# Substitutions in a minibinder against a carrier domain-containing protein

The target was a carrier domain-containing protein from Chitinophagaceae, possibly a single domain of it.

Target sequence: MEKTISYTEVIKGYILRCAGLMELDENTDIFESGIVNSLFIIQLMTFLERDFKIKITMEDLDISNFKSVKTIASFVTRKVSRVN

Starting minibinder: SPMTEEEREKMFELIRRIFREFREISVEEFENTDDEDELEFLETSARYFLRIVMYFLERAGGKLSEEDVEELEDMAEALEEFIEEVRRKLRELQ

Modelled complex:
């Protein structure tokens, strides 16, 4: 990207496509709201590892780390910072 | 660090729910697509889930009943079979 990559935009886009939605508030809890099912956490972790080239461990496997677009973006930021 | 009983129970319940949904959703997605990128994603995510199941067995297996261990081993076997089916389909398309 020519400027600061918005992890939020990339993550939001993925969730919108997977959930078949046109819009999503960045703070909405995607699991508790029923927008995504539990299997989605595996799909999401797979996507994040591949697209952001990070490693997500068993210790990270907790729905609370992946509650919303904003929370997921914060998680990715922390993981990318450690790799770099 | 060792898992607490509460952490173990929560993780196993999550694994059970994910596996049930995998059987309902991922298998159907596999049957309905010939897109190599989609098939590669299915294989990668199934391998990732298999790693989670196997790691949980390693960390928690000594604290689980024989029935629970067998349940997790059956899940791992089903995931391995699914991964092989996806790979077979990928070979046919490539």
């Amino acid at each position: 990207m020519e400027k600061t990559i918005s992890y939020t935009e990339v993550i939001k886009g993925y969730i919108l496509r997977c959930a078949g939605l046109m819009e999503l508030d960045e703070n909405t809890d995607i699991f508790e709201s029923g927008i995504v099912n539990s299997l989605f956490i595996i799909q999401l972790m797979t996507f994040l590892e591949r697209d952001f080239k990070i490693k997500i461990t068993m210790e990270d496997l907790d729905i609370s780390n992946f509650k919303s677009v904003k929370t997921i973006a914060s998680f990715v930021t922390r993981k990318v910072s450690r790799v770099n | 660090s060792p898992m607490t009983e509460e952490e173990r129970e929560k993780m196993f319940e999550l694994i059970r729910r994910i596996f049930r949904e995998f059987r309902e959703i991922s298998v159907e997605e596999f049957e309905n697509t010939d897109d190599e990128d989609e098939l590669e994603f299915l294989e990668t995510s199934a391998r990732y889930f298999l790693r989670i199941v196997m790691y949980f067995l390693e960390r928690a297996g000594g604290k689980l009943s024989e029935e629970d261990v067998e349940e997790l081993e059956d899940m791992a076997e089903a995931l391995e079979e699914f991964i092989e089916e996806v790979r077979r389909k990928l070979r046919e398309l490539q």

Every structure and outcome here reflects a computer prediction of the interface, and none was measured at the bench.

## S45T

We begin on the binder's second helix, where S45 lay against target T46. Adding a methyl group through S45T was predicted to be tolerated, without gain, so the starting design remained the running best. The threonine touched target I42 and Q43 instead, perhaps an even trade.

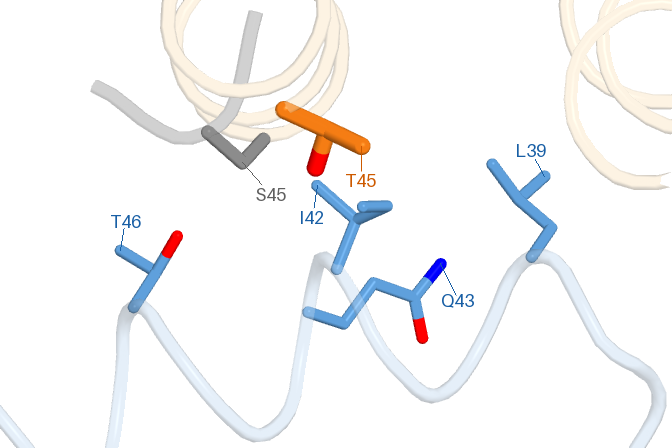
S45T near target I42, Q43 and T46, with the old side chain gray, the new one orange and target residues blue. Dashes in these pictures mark polar contacts in a single prediction; a bond that most other predictions lack is treated as absent in the text.

## E21D, F41M and Y55W

Binder E21 hydrogen-bonded to the backbone of target S38 and L39, F41 covered target Q43, T46 and F47, and Y55 met target M58. Together, E21D, F41M and Y55W were expected to hurt. Aspartate kept the backbone bonds and tryptophan stayed on M58, but methionine reached only T46, and binder R17 and S45 lost their packing. Losing the broad ring at 41 was a plausible cause, though it was not tested alone.

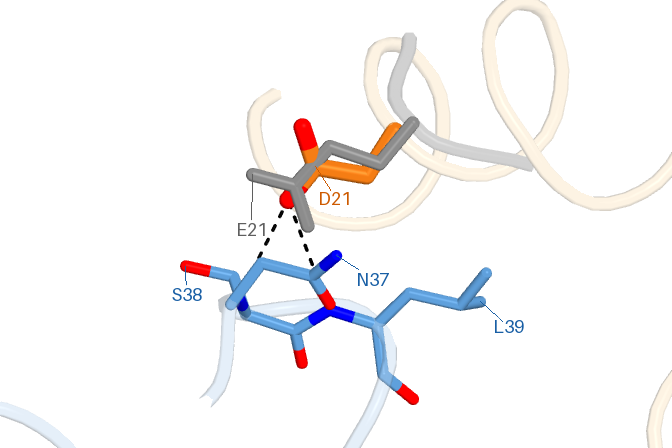
E21D beside target N37, S38 and L39.

## I18A

On the first helix, binder I18 nestled among target S38, L39, I41 and I42. Trimming it with I18A was predicted to be damaging. Alanine touched only S38, and although binder L14 and E21 picked up contacts nearby, they apparently could not replace a sizeable nonpolar side chain in this greasy patch.

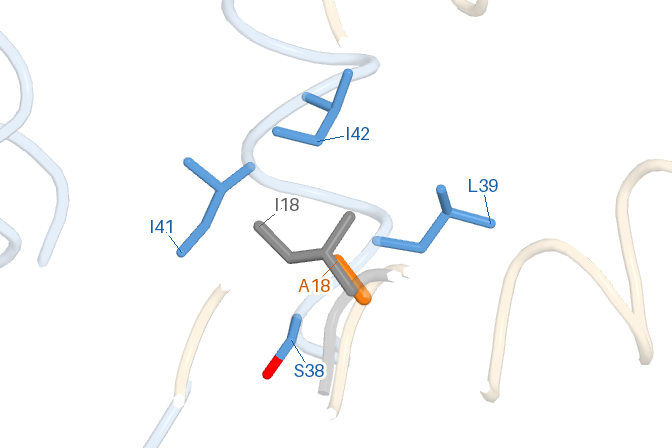
I18A among target S38, L39, I41 and I42.

## F41H, F49M and I52Y

This mutant combined F41H, F49M and I52Y on the second helix, where F41 had met target Q43, T46 and F47, F49 target I42, and I52 target M58 and L61. It was expected to hurt badly. Tyrosine kept its predecessor's partners, but histidine only grazed Q43, methionine found no lasting contact, and binder T44 and S45 left target T46. The two phenylalanines may have helped seat this helix against the target.

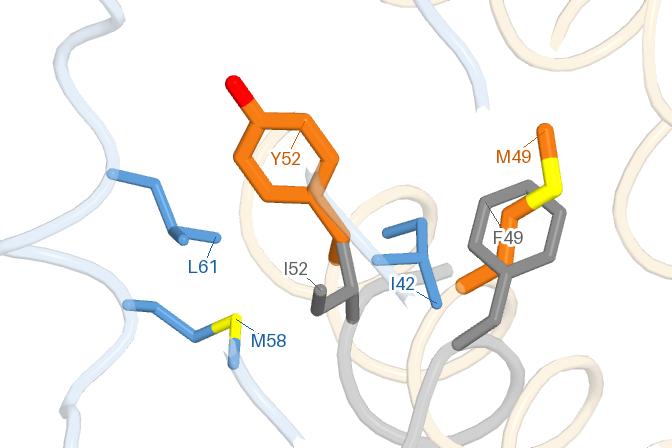
I52Y and F49M with target I42, M58 and L61.

## M11K, I25V and Y48V

Next came M11K, I25V and Y48V. Binder M11 had rested on target M58 and L61, and I25 on target L39, while Y48 touched target I42 and M45 and bonded to the I56 backbone. The combination was predicted to be advantageous and became the running best.

Lysine hydrogen-bonded to the backbone of M58 and L61, V25 kept L39, and V48 met target I42 and T46. Binder M3, L14 and I15 also gained packing. A lysine amine suits exposed backbone carbonyls, and a smaller residue at 48 may have let the helices settle, but the credit belonged to the set.

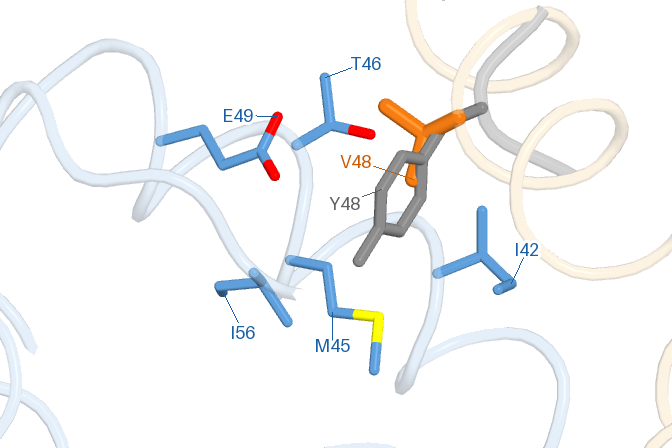
Y48V with target I42, M45, T46 and I56.

## A60H

Binder A60, late in the second helix, had no lasting hold on the target. A60H was expected neither to help nor to hurt, and was left behind. Histidine merely brushed target M58, probably too lightly to matter.

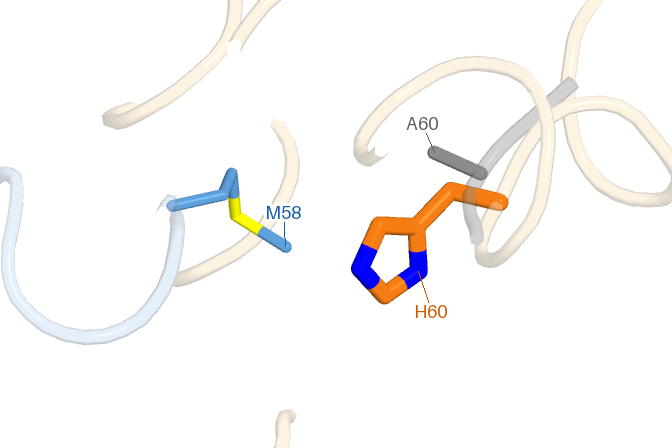
A60H near target M58.

## L14V, F22M and I52L

In the running best, L14 sat against target I41 and L61, while F22 skimmed target L39 and I52 skimmed target T57, M58 and L61. The mutant carrying L14V, F22M and I52L was predicted to be severely damaging. Methionine settled on L39, and leucine on target M45, T57 and M58. Valine, however, lost I41, binder M3 and I15 lost their packing, and S45 lost a hydrogen bond to target T46. Local gains may have come at the expense of the wider fit.

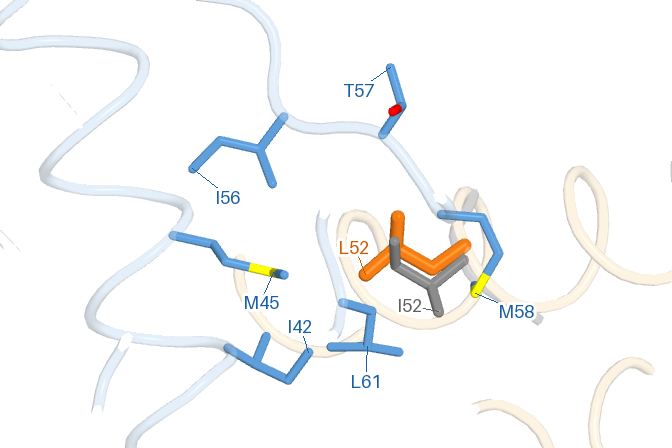
I52L with target M45, T57, M58 and L61.

## S45T

By now binder S45 was hydrogen-bonding to target T46, giving S45T a different setting. The substitution was predicted to be neutral and was not kept. Threonine preserved the bond and added contacts with target I42 and Q43, suggesting that its methyl group fitted but contributed little.

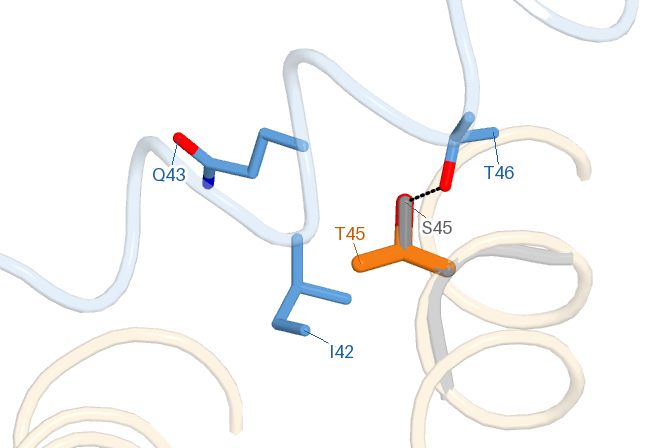
S45T beside target I42, Q43 and T46.

## R51Q

Binder R51, on the second helix, formed a salt bridge with target E49 and a hydrogen bond to the target's I56 backbone. Removing its charge through R51Q was predicted to be tolerated, and the running best stood. Glutamine made no persistent contact, while binder Y55 gained target E59. Polar pairs compete with water, which may explain why these were dispensable.

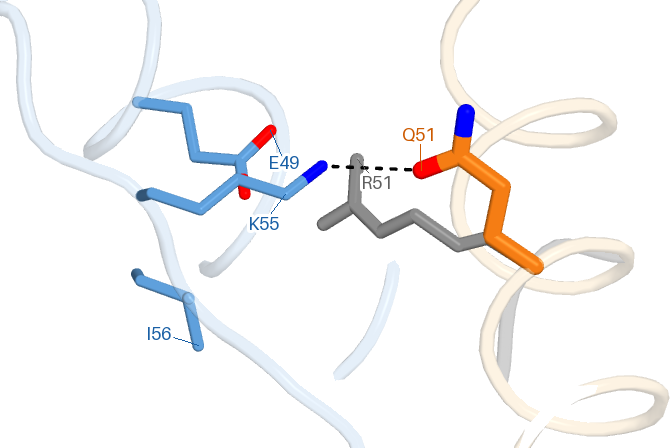
R51Q with target E49, K55 and I56.

## I18H, F41T and T44E

Consider I18H, F41T and T44E together. Binder I18 had touched target S38, L39 and I42, F41 target Q43 and T46, and T44 target T46. This mutant was expected to hurt greatly. It could not be placed reliably on the target, so its contacts were unknown. Making two hydrophobic interface residues polar at once was a likely problem.

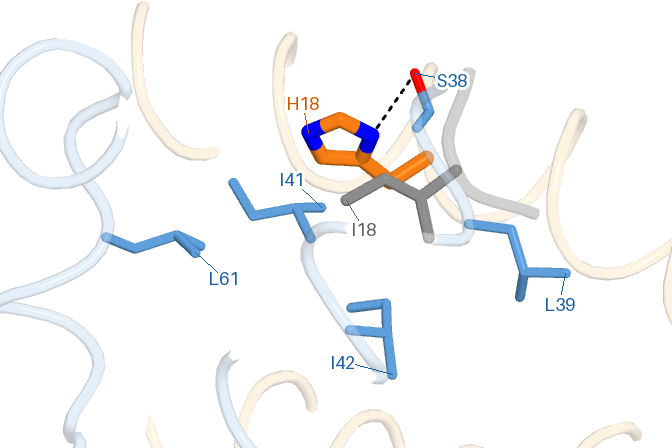
I18H with target S38, L39, I41 and I42.

## Y55Q

Binder Y55 leaned on target M58, and Y55Q exchanged its ring for a flexible amide. That substitution alone was expected to help, and it joined the running best. Glutamine lay against target T57 and M58 and hydrogen-bonded to the M58 backbone. Binder R51 and I52 gained packing, although S45 lost its hydrogen bond. A slimmer side chain able to pair with backbone seemed to suit this edge of the site.

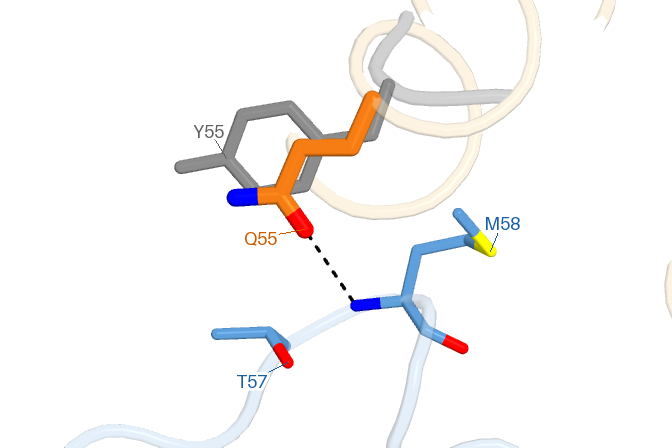
Y55Q beside target T57 and M58.

## E6A, E13L and F56L

Among the positions altered by E6A, E13L and F56L, only binder F56 had a regular partner, target M58. The trio was predicted to be tolerated but was not adopted. Leucine still reached M58, and the two first-helix positions stayed out of contact, so an aromatic ring at 56 appeared unnecessary.

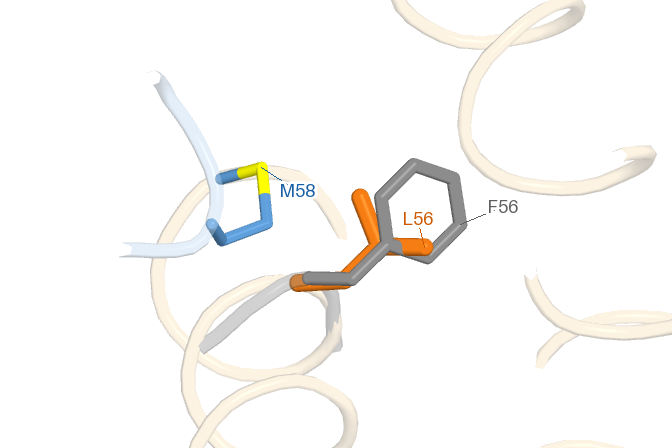
F56L next to target M58.

## A60H

With Q55 in place, binder A60 still lacked a target partner, and A60H was tried again. It was predicted to make no real difference, so alanine stayed. Histidine now rested on target M58, but binder M3 lost that same residue and K10 lost its salt bridge to target D62, possibly cancelling any gain.

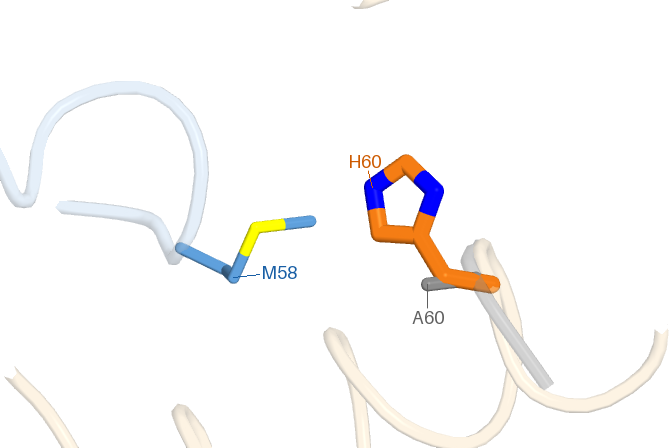
A60H and target M58.

## F41S, V48D and F49I

Along the second helix, binder F41 met target Q43 and T46, V48 target T46, and F49 target I42. Introducing F41S, V48D and F49I was predicted to be damaging. Isoleucine retained I42, but serine lost touch with the target, as did the packing from binder V25, T44 and S45. Aspartate hydrogen-bonded to T46 while sitting close to target E49. Charge repulsion and the missing ring at 41 could both have contributed.

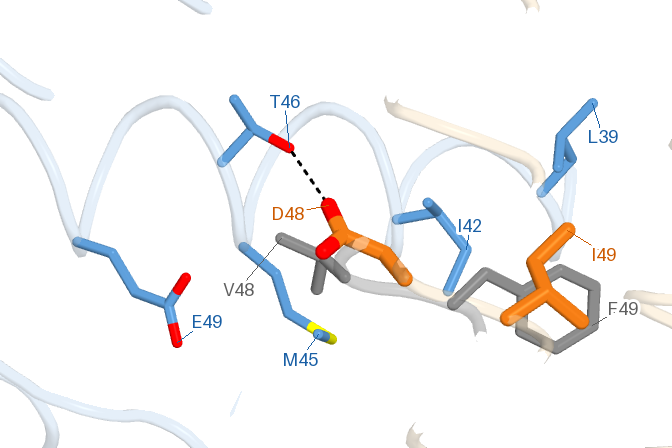
V48D and F49I with target I42, M45, T46 and E49.

## K10A

On the first helix, binder K10 paired its charge with target D62. K10A was expected to have little effect either way, leaving the running best unchanged. Alanine gave up the salt bridge and replaced it with nothing, suggesting that this pair, like the one at 51, added little.

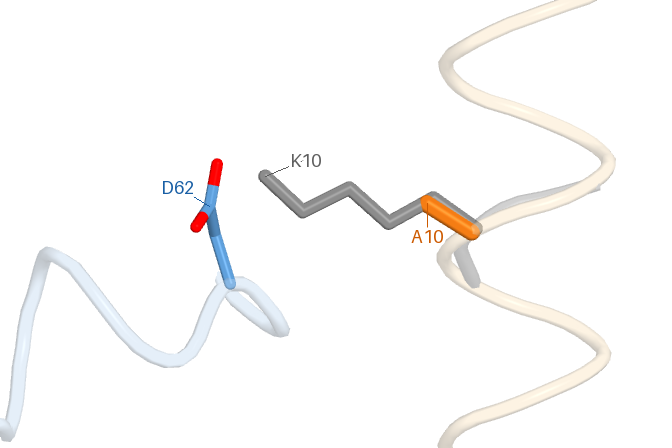
K10A near target D62.

## F30A, S45T and E84A

The substitutions F30A, S45T and E84A spanned all three helices, though only S45 consistently touched the target, at T46. They were predicted to be tolerated and were not carried forward. Neither alanine engaged the target. Threonine bonded to T46 and touched target I42 and Q43, once again adding contacts without evident benefit.

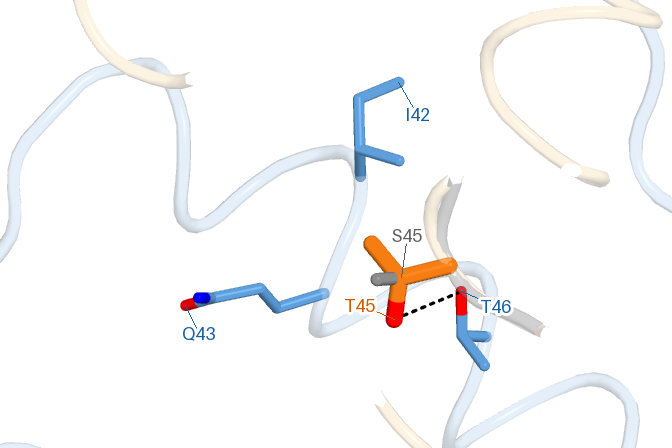
S45T with target I42, Q43 and T46.

## S26Q

Binder S26, on the first helix, was just within reach of target L39. Lengthening it with S26Q was expected neither to help nor to hurt, and serine remained. Glutamine made fuller contact with L39, perhaps redundantly, since binder I18 and V25 already covered that leucine.

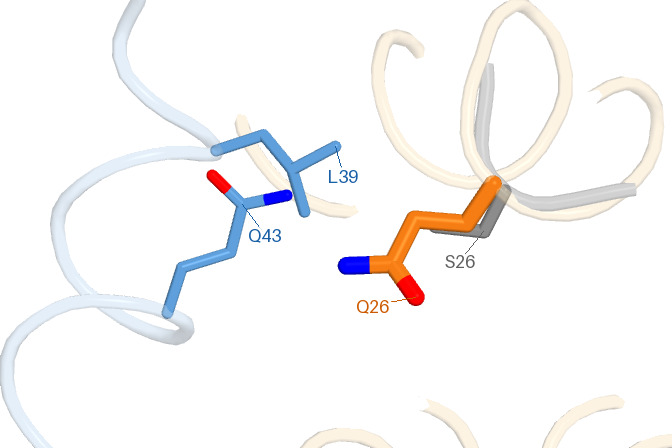
S26Q near target L39 and Q43.

## L14K, I18V and Q55L

Binder L14 lay on target I41 and L61, I18 on target S38, L39 and I42, and Q55 bonded to the target's M58 backbone. Combining L14K, I18V and Q55L was predicted to be highly damaging. Valine kept the same partners, but lysine only grazed target I63, and leucine touched M58 without the bond. Binder K11 also lost its backbone bonds to target M58 and E59. Likely culprits were a charge placed at a hydrophobic patch and the loss of the amide at 55.

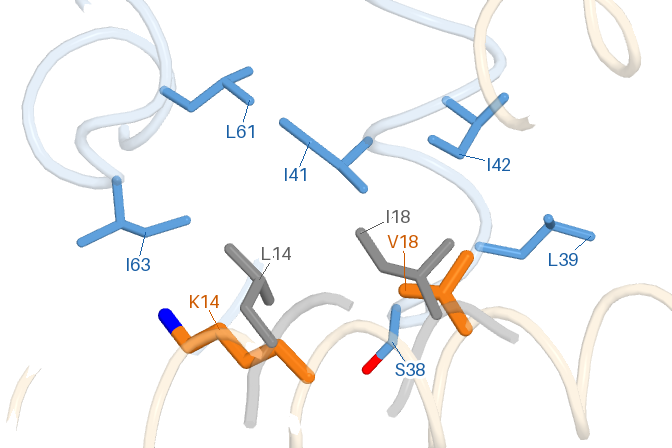
I18V and L14K with target L39, I41, I42, L61 and I63.

## T44D, S45T and F56L

Binder T44 and S45 both rested on target T46, and F56 on target M58. A mutant with T44D, S45T and F56L was predicted to be neutral, so the running best held. Aspartate formed a salt bridge with target R50, threonine bonded to T46, and leucine kept M58. Binder F41 gained target F47 and R50, while K10 lost its salt bridge. The contacts did not readily explain why these additions brought no improvement.

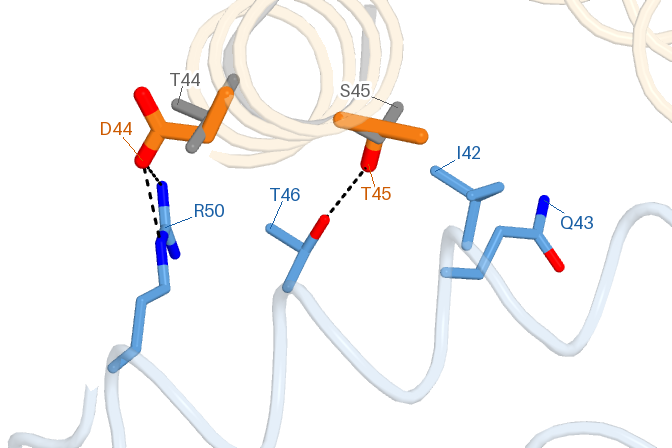
S45T and T44D with target I42, Q43, T46 and R50.

## M11K, I25V, Y48V and Y55Q together

The best design overall carried these four substitutions. It was predicted to be far better than the start, with a confidently modelled interface.

Final sequence: SPMTEEEREKKFELIRRIFREFREVSVEEFENTDDEDELEFLETSARVFLRIVMQFLERAGGKLSEEDVEELEDMAEALEEFIEEVRRKLRELQ

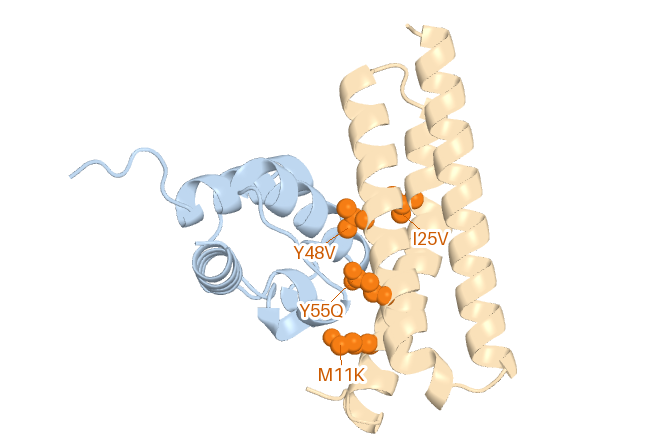
The whole final complex, with the target pale blue, the binder pale orange and side chains that differ from the start as orange spheres.

## What the predictions favored

The predictions favored nonpolar cover for target L39, I41, I42 and L61, supplied by binder L14, I15, I18, V25 and F49. The evidence was clearest for a bulky hydrophobic residue at 18. Phenylalanine at 41, over target Q43 and T46, also looked valuable, since every mutant replacing it fared worse, though always alongside other substitutions.

Around that core, they favored hydrogen bonds to target backbone: glutamine at 55 and, as part of a set with valines at 25 and 48, lysine at 11. Binder E21 made similar bonds at target S38 and L39. Salt bridges from binder positions 10, 44 and 51 seemed optional, as did extra contacts from 26, 45 and 60.

They argued against cutting binder I18 down to alanine and, on the weaker evidence of combined substitutions, against polar or charged residues at 14 and 18, removing the phenyl ring at 41, or placing an acid at 48 beside target E49.